# Matching Charge and Shape on a Helical Surface: An Antibody against the Ribonuclease P Protein Component

A helical surface studded with charge poses a matching problem. On this target, acidic Glu82, Glu116 and Glu123 lie among basic Arg115, Arg119 and Arg120, while Trp108 and Pro112 offer greasy patches and Gln77, Ser80, Thr81 and Gln113 offer polar ones. A binder must set the right side chain against each.

The target is the ribonuclease P protein component from a Chlorobiota bacterium, part of the enzyme that trims precursor tRNA. The binder is an antibody Fv. Structures and outcomes alike are computed, not measured: each verdict rests on how the interface scores in a predicted structure.

Target sequence: MVKLRPLKRRKEIQHLWEQGQRLTSAMMTVVVLYREGENKGDVGYVVSVPRRRVRQAVERNRLRRLMRAALCTAVKQMQSTEGDIPFRAVGLVWRGSEEKPVKRLRLWDILPQVRELLRRAWEGCL

Starting antibody, heavy and light chains: VH: QVQLVESGPGRVKPSQTLSLTCTVSGDSSGNLKGILNWIRQPAGKELEWIGRIRSNGNAYYNPSLKSRVTISVDRSKNEFSLTLNSVTAADTAVYFCGRFIYSPAKGYWGQGTLVTVSS VL: AIQMTQSPSTLSASVGDRVTITCRASQDIYGLIAWYQQKPGKAPKLLIYDLYFRASGVPTRFSGSGSGTEFTLTISSLQPDDFASYYCQQQDKYYTFGRGTKVEIK

Predicted structure:
């Protein structure tokens, strides 16, 4: 089973933002770097909740935790059904929620969005 | 428009092998892109998922049928096929082939083909 | 294998009614559920996928919701074209269908 590894080096994160392929939904944008060749290492990740979108730090931190949980769940499920993960890095960027305030968002609101975006990204690789 | 057409015999004798082919056309971005499914429905009964395959050969099957079923893909012909061994009367059903894609999210199905298992 | 318990098996309703159909999964499927409409002699038509996303061209009166193991398809105002059978399908593994709900007039 492939593991998700948080990206911590500034240059790795910037490379993802600058060179990654972008797909957008109502709640968030996903940014992916695809694997080259048959590299099967860990998948790097980063989660961003812009201050302009969510003003309170407590809400940003809670939302980052939800987004990380959704990403981990989605990747695990896709690996179990599809096998090889085509991504070497994945970024998630929060866009907003019109139907619920951030404090009422649950994993069930977020997970389908993340999963749908990753499946679109996977389909684009094939 | 995208079309899926099932083909194969309408009647199969008990203990023999049922073979069906689904031909996909009308998608210039790739006819076999997405998830390629076989399902069936006995007359007046519920839908039953048989299995699915992707164009790279990655297949999953209904556990109750796994010992008898194979799904395969022929990318050069834009086809995917179902083989079900050792059939009985319980395998009499309308068989549908299907294709699901995420970009944009769309499900495509054939019209269905009746397969009768009888002597 | 994941079992899908769909209820009710038959539902009588009038045009304009709010219709609710429920599926319960035998284990957590993390919202990987789809809903299909089927009319006699026709292939199933995808309505909802991945919990709450409508497939292309599906009217907004159709909506999906749920969490954990309990999931619901709602038709907010039933139309004449909506008298049909409805199936849920879990898509976590093995793509198991529920047994269906027939929505009948009156």
């Amino acid at each position: 089973m492939v593991k998700l590894r948080p990206l911590k080096r500034r240059k790795e994160i910037q490379h993802l933002w600058e060179q990654g392929q972008r797909l957008t939904s109502a709640m968030m944008t996903v940014v992916v770097l695809y694997r080259e060749g048959e590299n099967k290492g860990d998948v790097g990740y980063v989660v961003s909740v812009p201050r302009r979108r969510v003003r309170q730090a407590v809400e940003r931190n809670r939302l980052r935790r939800l987004m990380r949980a959704a990403l981990c769940t989605a990747v695990k499920q896709m690996q179990s059904t599809e096998g090889d993960i085509p991504f070497r890095a994945v970024g998630l960027v929060w866009r907003g929620s019109e139907e619920k305030p951030v404090k009422r968002l649950r994993l069930w609101d977020i997970l389908p969005q993340v999963r749908e975006l990753l499946r679109r990204a996977w389909e684009g690789c094939l | 428009q995208v079309q899926l057409v099932e083909s194969g015999p309408g009647r199969v004798k008990p203990s023999q092998t049922l073979s069906l082919t689904c031909t996909v056309s009308g998608d210039s971005s790739g006819n076999l892109k997405g998830i390629l499914n076989w399902i069936r429905q006995p007359a007046g009964k519920e839908l039953e998922w048989i299995g699915r395959i992707r164009s790279n050969g990655n297949a999953y099957y209904n556990p109750s049928l796994k010992s008898r079923v194979t799904i395969s893909v022929d990318r050069s012909k834009n086809e995917f096929s179902l083989t079900l061994n050792s059939v009985t009367a319980a395998d009499t059903a309308v068989y549908f082939c299907g294709r699901f894609i995420y970009s944009p999210a769309k499900g495509y199905w054939g019209q269905g083909t009746l397969v009768t298992v009888s002597s | 294998a994941i079992q899908m318990t769909q209820s009710p098996s038959t539902l009588s309703a009038s045009v304009g009614d709010r219709v609710t159909i429920t599926c319960r999964a035998s284990q957590d499927i993390y919202g990987l559920i789809a809903w299909y409409q089927q009319k006699p002699g026709k292939a199933p038509k995808l309505l909802i996928y991945d919990l709450y996303f409508r497939a292309s061209g599906v009217p907004t009166r159709f909506s999906g919701s749920g969490s954990g193991t309990e999931f619901t398809l709602t038709i907010s105002s039933l139309q004449p074209d909506d008298f049909a059978s409805y199936y849920c399908q879990q898509q976590d593994k093995y793509y198991t269908f529920g047994r269906g709900t027939k929505v009948e007039i009156k």

Residues are numbered sequentially along each chain. In the starting model, heavy-chain Arg52 and Arg54 form salt bridges with target Glu82, and heavy-chain Tyr102 reaches target Arg119. Light-chain Asp50 pairs with target Arg115, while light-chain Leu51, Tyr52 and Phe53 gather around target Pro112. This antibody is the first template.

## 1. Heavy-chain Y60N with light-chain L51A and D92N

This variant combines three mutations. In the template, heavy-chain Tyr60 (CDR-H2) rests against target Thr81, light-chain Leu51 (CDR-L2) lies against target Pro112, and light-chain Asp92 (CDR-L3) makes only slight contact with target Gln77 and Thr81.

The variant is predicted to impair binding severely, so the template stays. The model finds no reliable placement, leaving no new contacts to read. Two mutations trim side chains that touch the target, which may contribute, but the three effects cannot be separated.

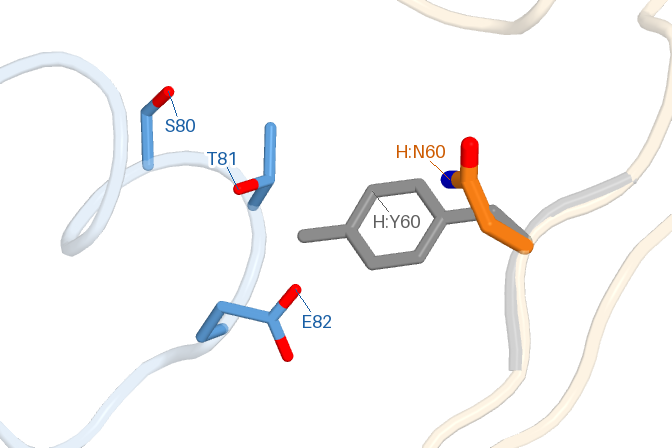
Heavy-chain Y60N laid onto the earlier design's pose, with the old side chain gray, the new one orange, and target Ser80, Thr81 and Glu82 blue. Dashes in these pictures mark polar contacts in a single prediction; the discussion ignores those that don't recur across predictions.

## 2. Light-chain G31N

Light-chain Gly31 (CDR-L1) has no side chain and only grazes target Trp108 and Arg115. G31N puts a polar side chain there.

By the model, this variant is far less likely to bind, and the template is kept. Again no dependable pose emerges. The likely reason is size: asparagine needs room that glycine does not.

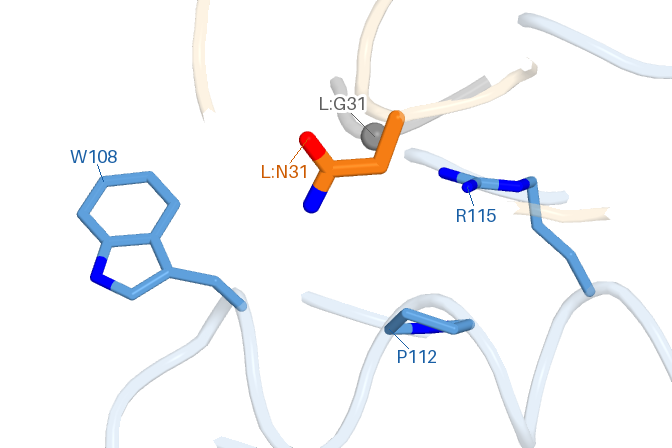
Light-chain G31N near target Trp108, Pro112 and Arg115.

## 3. Light-chain Y30E

Light-chain Tyr30 (CDR-L1) packs against target Thr73 and Trp108, and its backbone hydrogen-bonds to target Arg115. Y30E swaps the aromatic ring for a negatively charged chain.

Predicted binding is improved, and this variant becomes the template. Glu30 keeps the backbone bond to Arg115 and gains a hydrogen bond to target Gln77. Elsewhere, light-chain Asp92 and Lys93 pick up hydrogen bonds to target Thr81 and Ser80, while heavy-chain Arg52 and Asn58 each lose one. A polar partner for Gln77 may help, though the shifts elsewhere could matter as much.

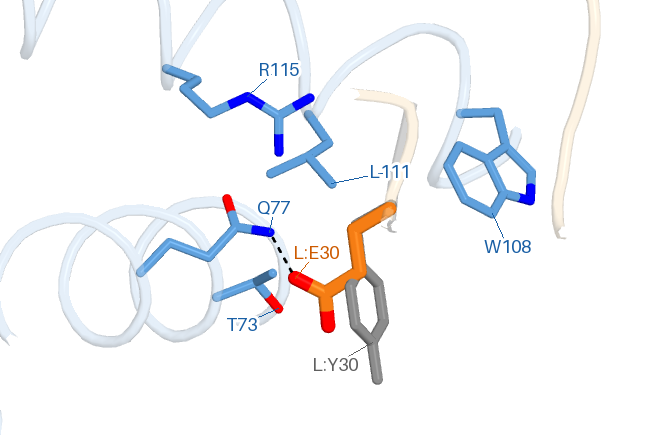
Light-chain Y30E near target Thr73, Gln77, Trp108, Leu111 and Arg115.

## 4. Light-chain F53L

Light-chain Phe53 (CDR-L2) lies against target Pro112, Gln113 and Glu116. F53L keeps the position hydrophobic but replaces the ring with a smaller, branched chain.

The variant is superior by the score and becomes the template. Leu53 still packs on Pro112 and Glu116 but no longer on Gln113. A smaller hydrophobic group probably suits the space beside Pro112 better, even with fewer neighbors.

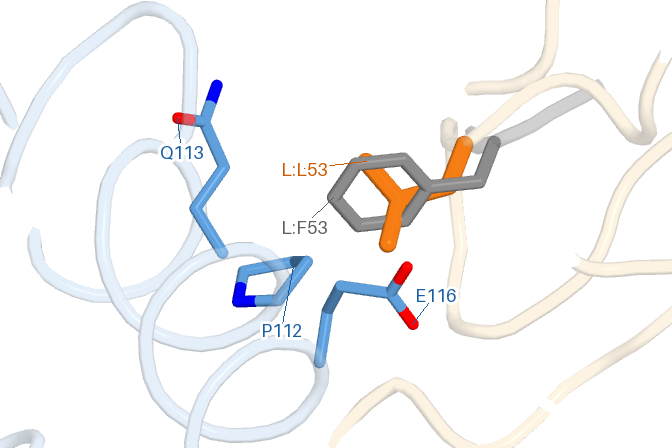
Light-chain F53L near target Pro112, Gln113 and Glu116.

## 5. Light-chain Y52F

Light-chain Tyr52 (CDR-L2) packs on target Asp109 and Pro112, and its side chain hydrogen-bonds to the backbone of Asp109 and to Gln113. Y52F removes only the hydroxyl group.

This small change is predicted to destabilize the complex strongly, and the template is unchanged. Phe52 still packs on Asp109 and Pro112, but both hydrogen bonds are gone. The inference is that the ring alone is not enough here; the hydroxyl matters too.

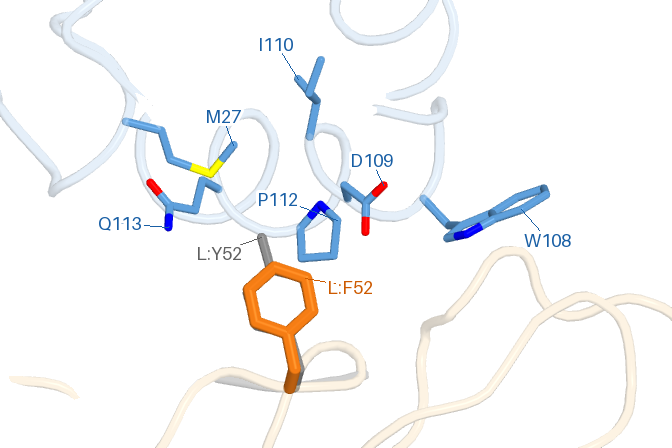
Light-chain Y52F near target Met27, Trp108, Asp109, Ile110, Pro112 and Gln113.

## 6. Heavy-chain S103G

Heavy-chain Ser103 (CDR-H3) meets target Glu123 through a backbone hydrogen bond. S103G removes its small side chain.

Predicted binding is essentially unchanged, so the template stays. Gly103 has only faint contact with target Glu116 and Arg120. Heavy-chain Lys33 and Tyr102 lose contacts with Glu123, while heavy-chain Arg54 gains a salt bridge to it. These shifts may offset one another.

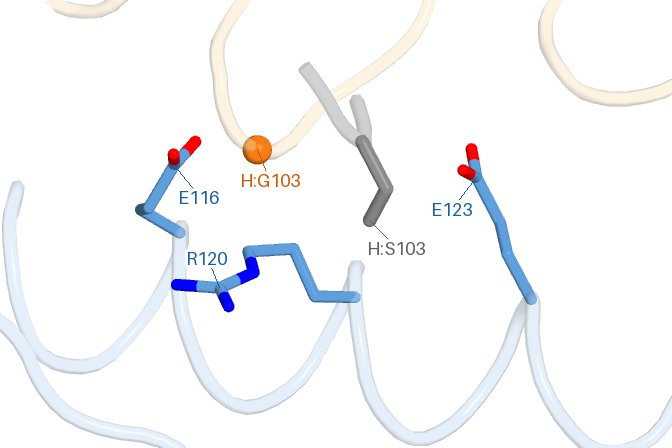
Heavy-chain S103G near target Glu116, Arg120 and Glu123.

## 7. Heavy-chain G107D with light-chain R54L and Q91R

Three mutations arrive together: G107D in CDR-H3, R54L in CDR-L2 and Q91R in CDR-L3. None of the original residues holds a steady contact with the target.

The variant is predicted to improve binding, and all three mutations enter the template. Yet none of the new residues touches the target steadily either, and two packing contacts elsewhere disappear: heavy-chain Arg54 on Glu82 and light-chain Lys93 on Thr81. The contacts do not explain the gain, nor show which mutation brings it.

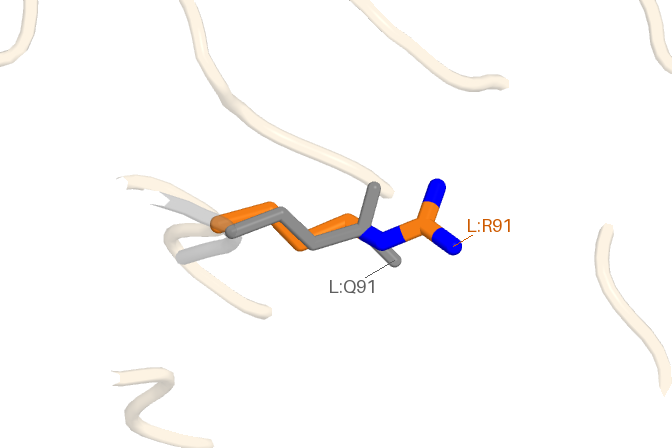
Light-chain Q91R, with no target residue close enough to be drawn.

## 8. Heavy-chain Y102K

Heavy-chain Tyr102 (CDR-H3) packs on target Arg119, Arg120 and Glu123, with a backbone hydrogen bond to Glu123. Y102K exchanges the ring for a flexible, positively charged chain.

By the score, the variant is far inferior, and the template holds. Lys102 sits near Arg119, and its contacts with Arg120 and Glu123 are lost. Repulsion between like charges is a plausible reason, alongside the missing ring.

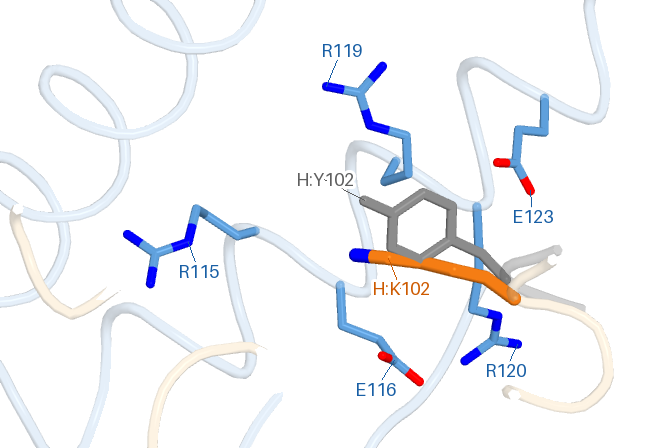
Heavy-chain Y102K near target Arg115, Glu116, Arg119, Arg120 and Glu123.

## 9. Light-chain Y49K, Y52V and K93R

Three light-chain residues change at once. Tyr49 (framework) packs on and hydrogen-bonds to target Glu116. Tyr52 packs on target Asp109, Pro112 and Gln113, with hydrogen bonds to the Asp109 backbone and Gln113. Lys93 hydrogen-bonds to target Ser80.

The model expects much weaker binding, so the template is retained. It gives no trustworthy pose. Y52V removes both ring and hydroxyl, and Y52F has already shown that position 52 is sensitive; how much the other two mutations add is unknown.

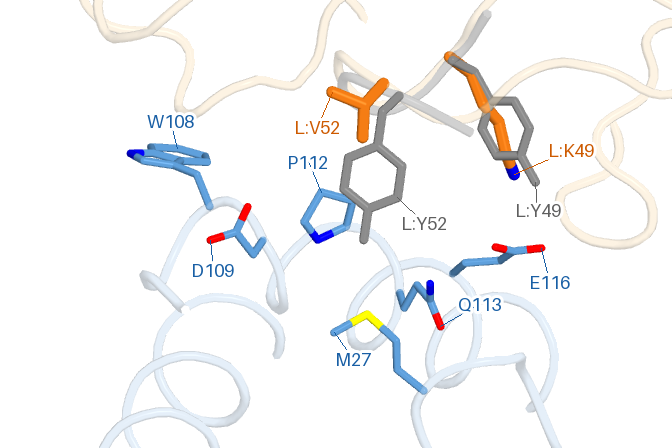
Light-chain Y52V and Y49K near target Met27, Trp108, Asp109, Pro112, Gln113 and Glu116.

## 10. Light-chain L53F

Light-chain Leu53 packs on target Pro112 and Glu116. L53F restores the starting antibody's aromatic ring, now in the current template.

Predicted binding is reduced, and Leu53 stays. Phe53 regains contact with Gln113, but light-chain Asp50 loses its salt bridge with Arg115 and Tyr52 no longer packs on Asp109. The larger ring may crowd its neighbors, so an extra contact need not mean a better fit.

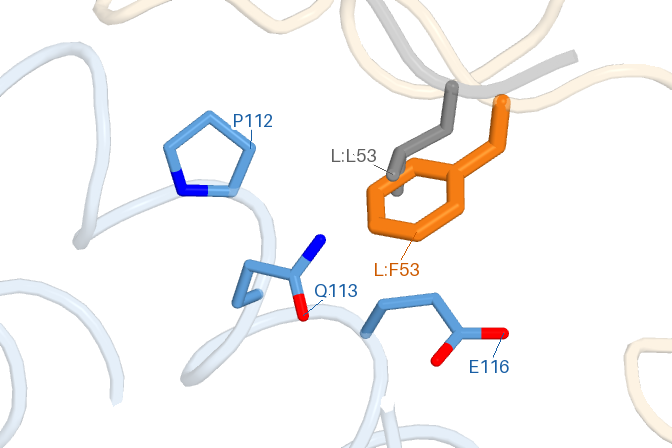
Light-chain L53F near target Pro112, Gln113 and Glu116.

## 11. Light-chain Y52S

Light-chain Tyr52 is tested again, with the same packing and two hydrogen bonds as before. Y52S keeps a hydroxyl but on a much shorter side chain, with no ring.

The variant is predicted to impair binding heavily, leaving the template in place. Ser52 just brushes Pro112, and both hydrogen bonds vanish. Serine is probably too small to replace what tyrosine does here.

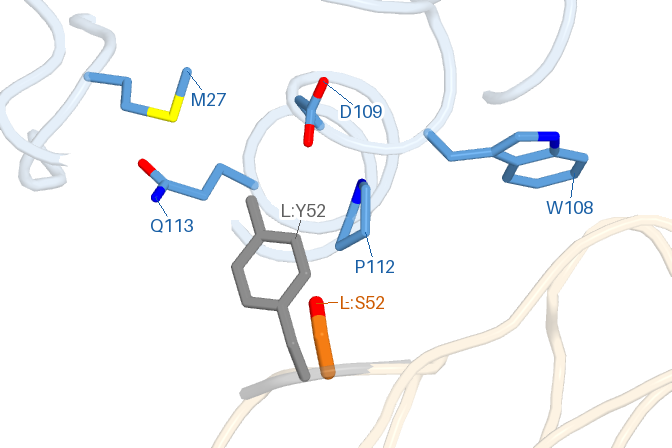
Light-chain Y52S near target Met27, Trp108, Asp109, Pro112 and Gln113.

## 12. Heavy-chain S103T

In the current template, heavy-chain Ser103 lightly touches target Arg120 and Glu123. S103T adds a methyl group and keeps the hydroxyl.

The score barely moves, and the template remains. Thr103 makes the same light contacts, in keeping with a position that has little hold on the target.

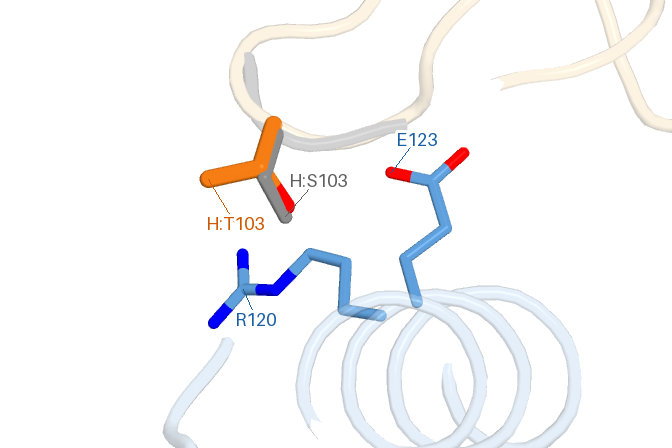
Heavy-chain S103T near target Arg120 and Glu123.

## 13. Light-chain E30D

Light-chain Glu30 now touches the target only through its backbone hydrogen bond to Arg115. E30D keeps the negative charge on a shorter side chain.

By the model, this variant is about as likely to bind as the template, which stays. Asp30 keeps the backbone bond, packs on Thr73 and hydrogen-bonds to Gln77. Why these added contacts bring no gain is not clear from the model.

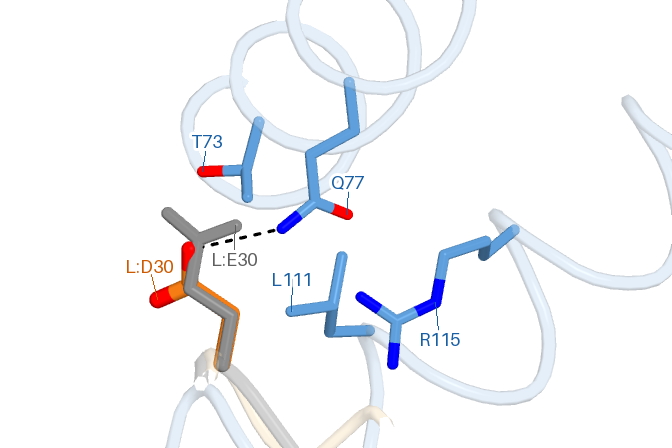
Light-chain E30D near target Thr73, Gln77, Leu111 and Arg115.

## 14. Heavy-chain K33M and Y102D with light-chain L51I

Heavy-chain Lys33 (CDR-H1) packs on target Glu123. Heavy-chain Tyr102 packs on Arg119, Arg120 and Glu123, and light-chain Leu51 on Pro112. K33M removes a positive charge, Y102D trades a ring for a negative one, and L51I reshapes a hydrophobic chain.

The combination is predicted to destabilize the complex severely, and the template is kept. No confident placement remains. Losing the ring at position 102 may contribute, but the mutations cannot be judged separately.

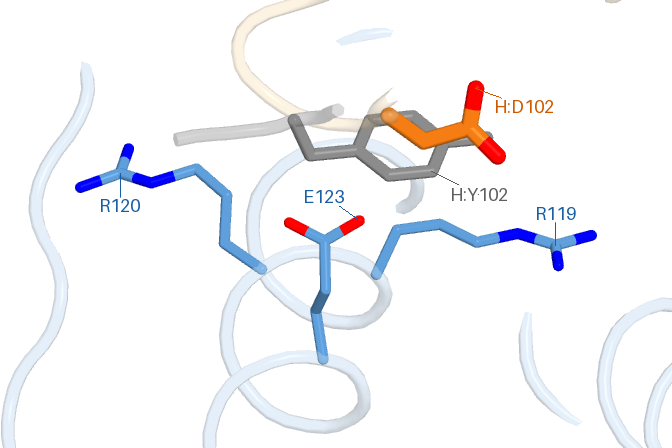
Heavy-chain Y102D laid onto the earlier design's pose, near target Arg119, Arg120 and Glu123.

## 15. Light-chain E30Y

E30Y returns light-chain position 30 to its starting tyrosine, in the current template. Glu30 offers only its backbone hydrogen bond to target Arg115.

Predicted binding is unchanged to any meaningful degree, so Glu30 stays. Tyr30 keeps that bond and packs on Trp108. The advantage seen when glutamate first replaced tyrosine seems to depend on the rest of the antibody.

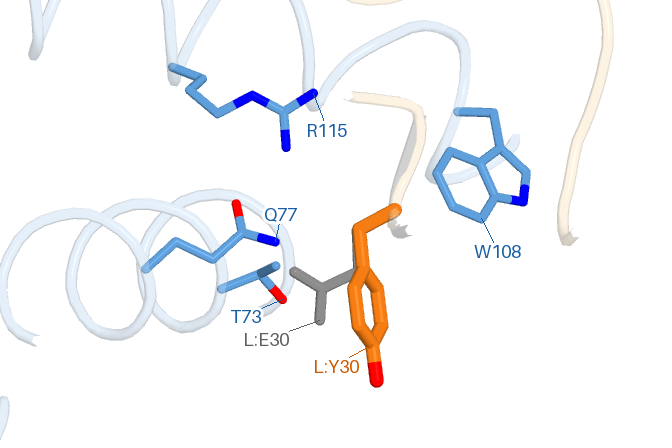
Light-chain E30Y near target Thr73, Gln77, Trp108 and Arg115.

## 16. Heavy-chain Y102W

Heavy-chain Tyr102 packs on target Arg119, Arg120 and Glu123 and makes its backbone hydrogen bond to Glu123. Y102W keeps an aromatic group but makes it larger and removes the hydroxyl.

The variant is inferior by the score, and Tyr102 is retained. Trp102 makes the same listed contacts, so they do not explain the drop; the extra bulk may fit less well.

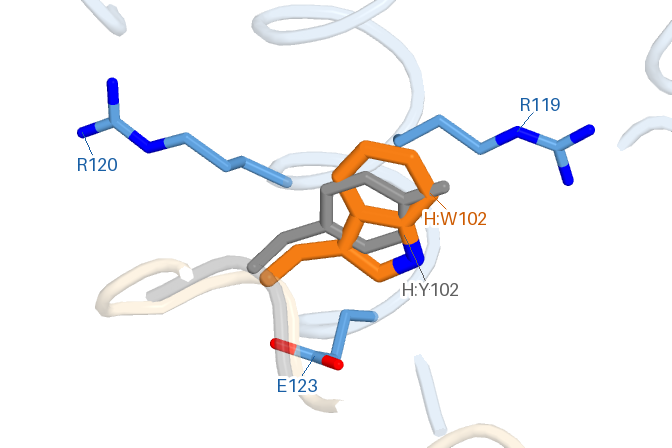
Heavy-chain Y102W near target Arg119, Arg120 and Glu123.

## The final design

The best design is the template set by the seventh variant. It carries heavy-chain G107D and light-chain Y30E, F53L, R54L and Q91R, and is predicted to bind far better than the starting antibody.

Final antibody, heavy and light chains: VH: QVQLVESGPGRVKPSQTLSLTCTVSGDSSGNLKGILNWIRQPAGKELEWIGRIRSNGNAYYNPSLKSRVTISVDRSKNEFSLTLNSVTAADTAVYFCGRFIYSPAKDYWGQGTLVTVSS VL: AIQMTQSPSTLSASVGDRVTITCRASQDIEGLIAWYQQKPGKAPKLLIYDLYLLASGVPTRFSGSGSGTEFTLTISSLQPDDFASYYCQQRDKYYTFGRGTKVEIK

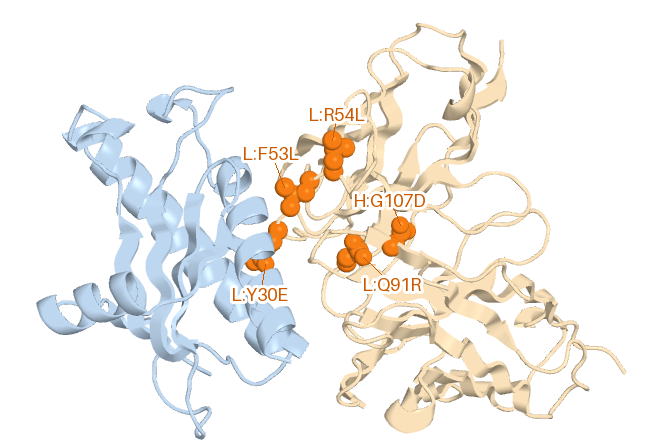
The whole final complex, with the target pale blue, the binder pale orange, and the side chains that differ from the start shown as orange spheres.

## What this target wants from a binder

The predictions favor tyrosine at light-chain position 52, where ring and hydroxyl together serve Asp109, Pro112 and Gln113; phenylalanine and serine each fall far short. Beside Pro112 and Glu116, light-chain position 53 favors leucine over phenylalanine, a preference seen in both directions.

Heavy-chain position 102 favors tyrosine near Arg119, Arg120 and Glu123. Tryptophan is worse and lysine much worse, so avoid adding positive charge there. Light-chain position 31 favors glycine over asparagine.

Other positions are more forgiving. Heavy-chain position 103 accepts serine, glycine or threonine, and light-chain position 30 accepts glutamate, aspartate or tyrosine in the final template.

The final model also pairs heavy-chain Arg54 with Glu82 and light-chain Asp50 with Arg115. Opposite charges make sense at both places, though neither residue is mutated here. Heavy-chain Lys33 and Tyr60 and light-chain Tyr49, Leu51 and Lys93 also touch the target, but they change only in combinations, so their separate worth stays open. So does the source of the gain from G107D, R54L and Q91R: a helpful mutation need not touch the target.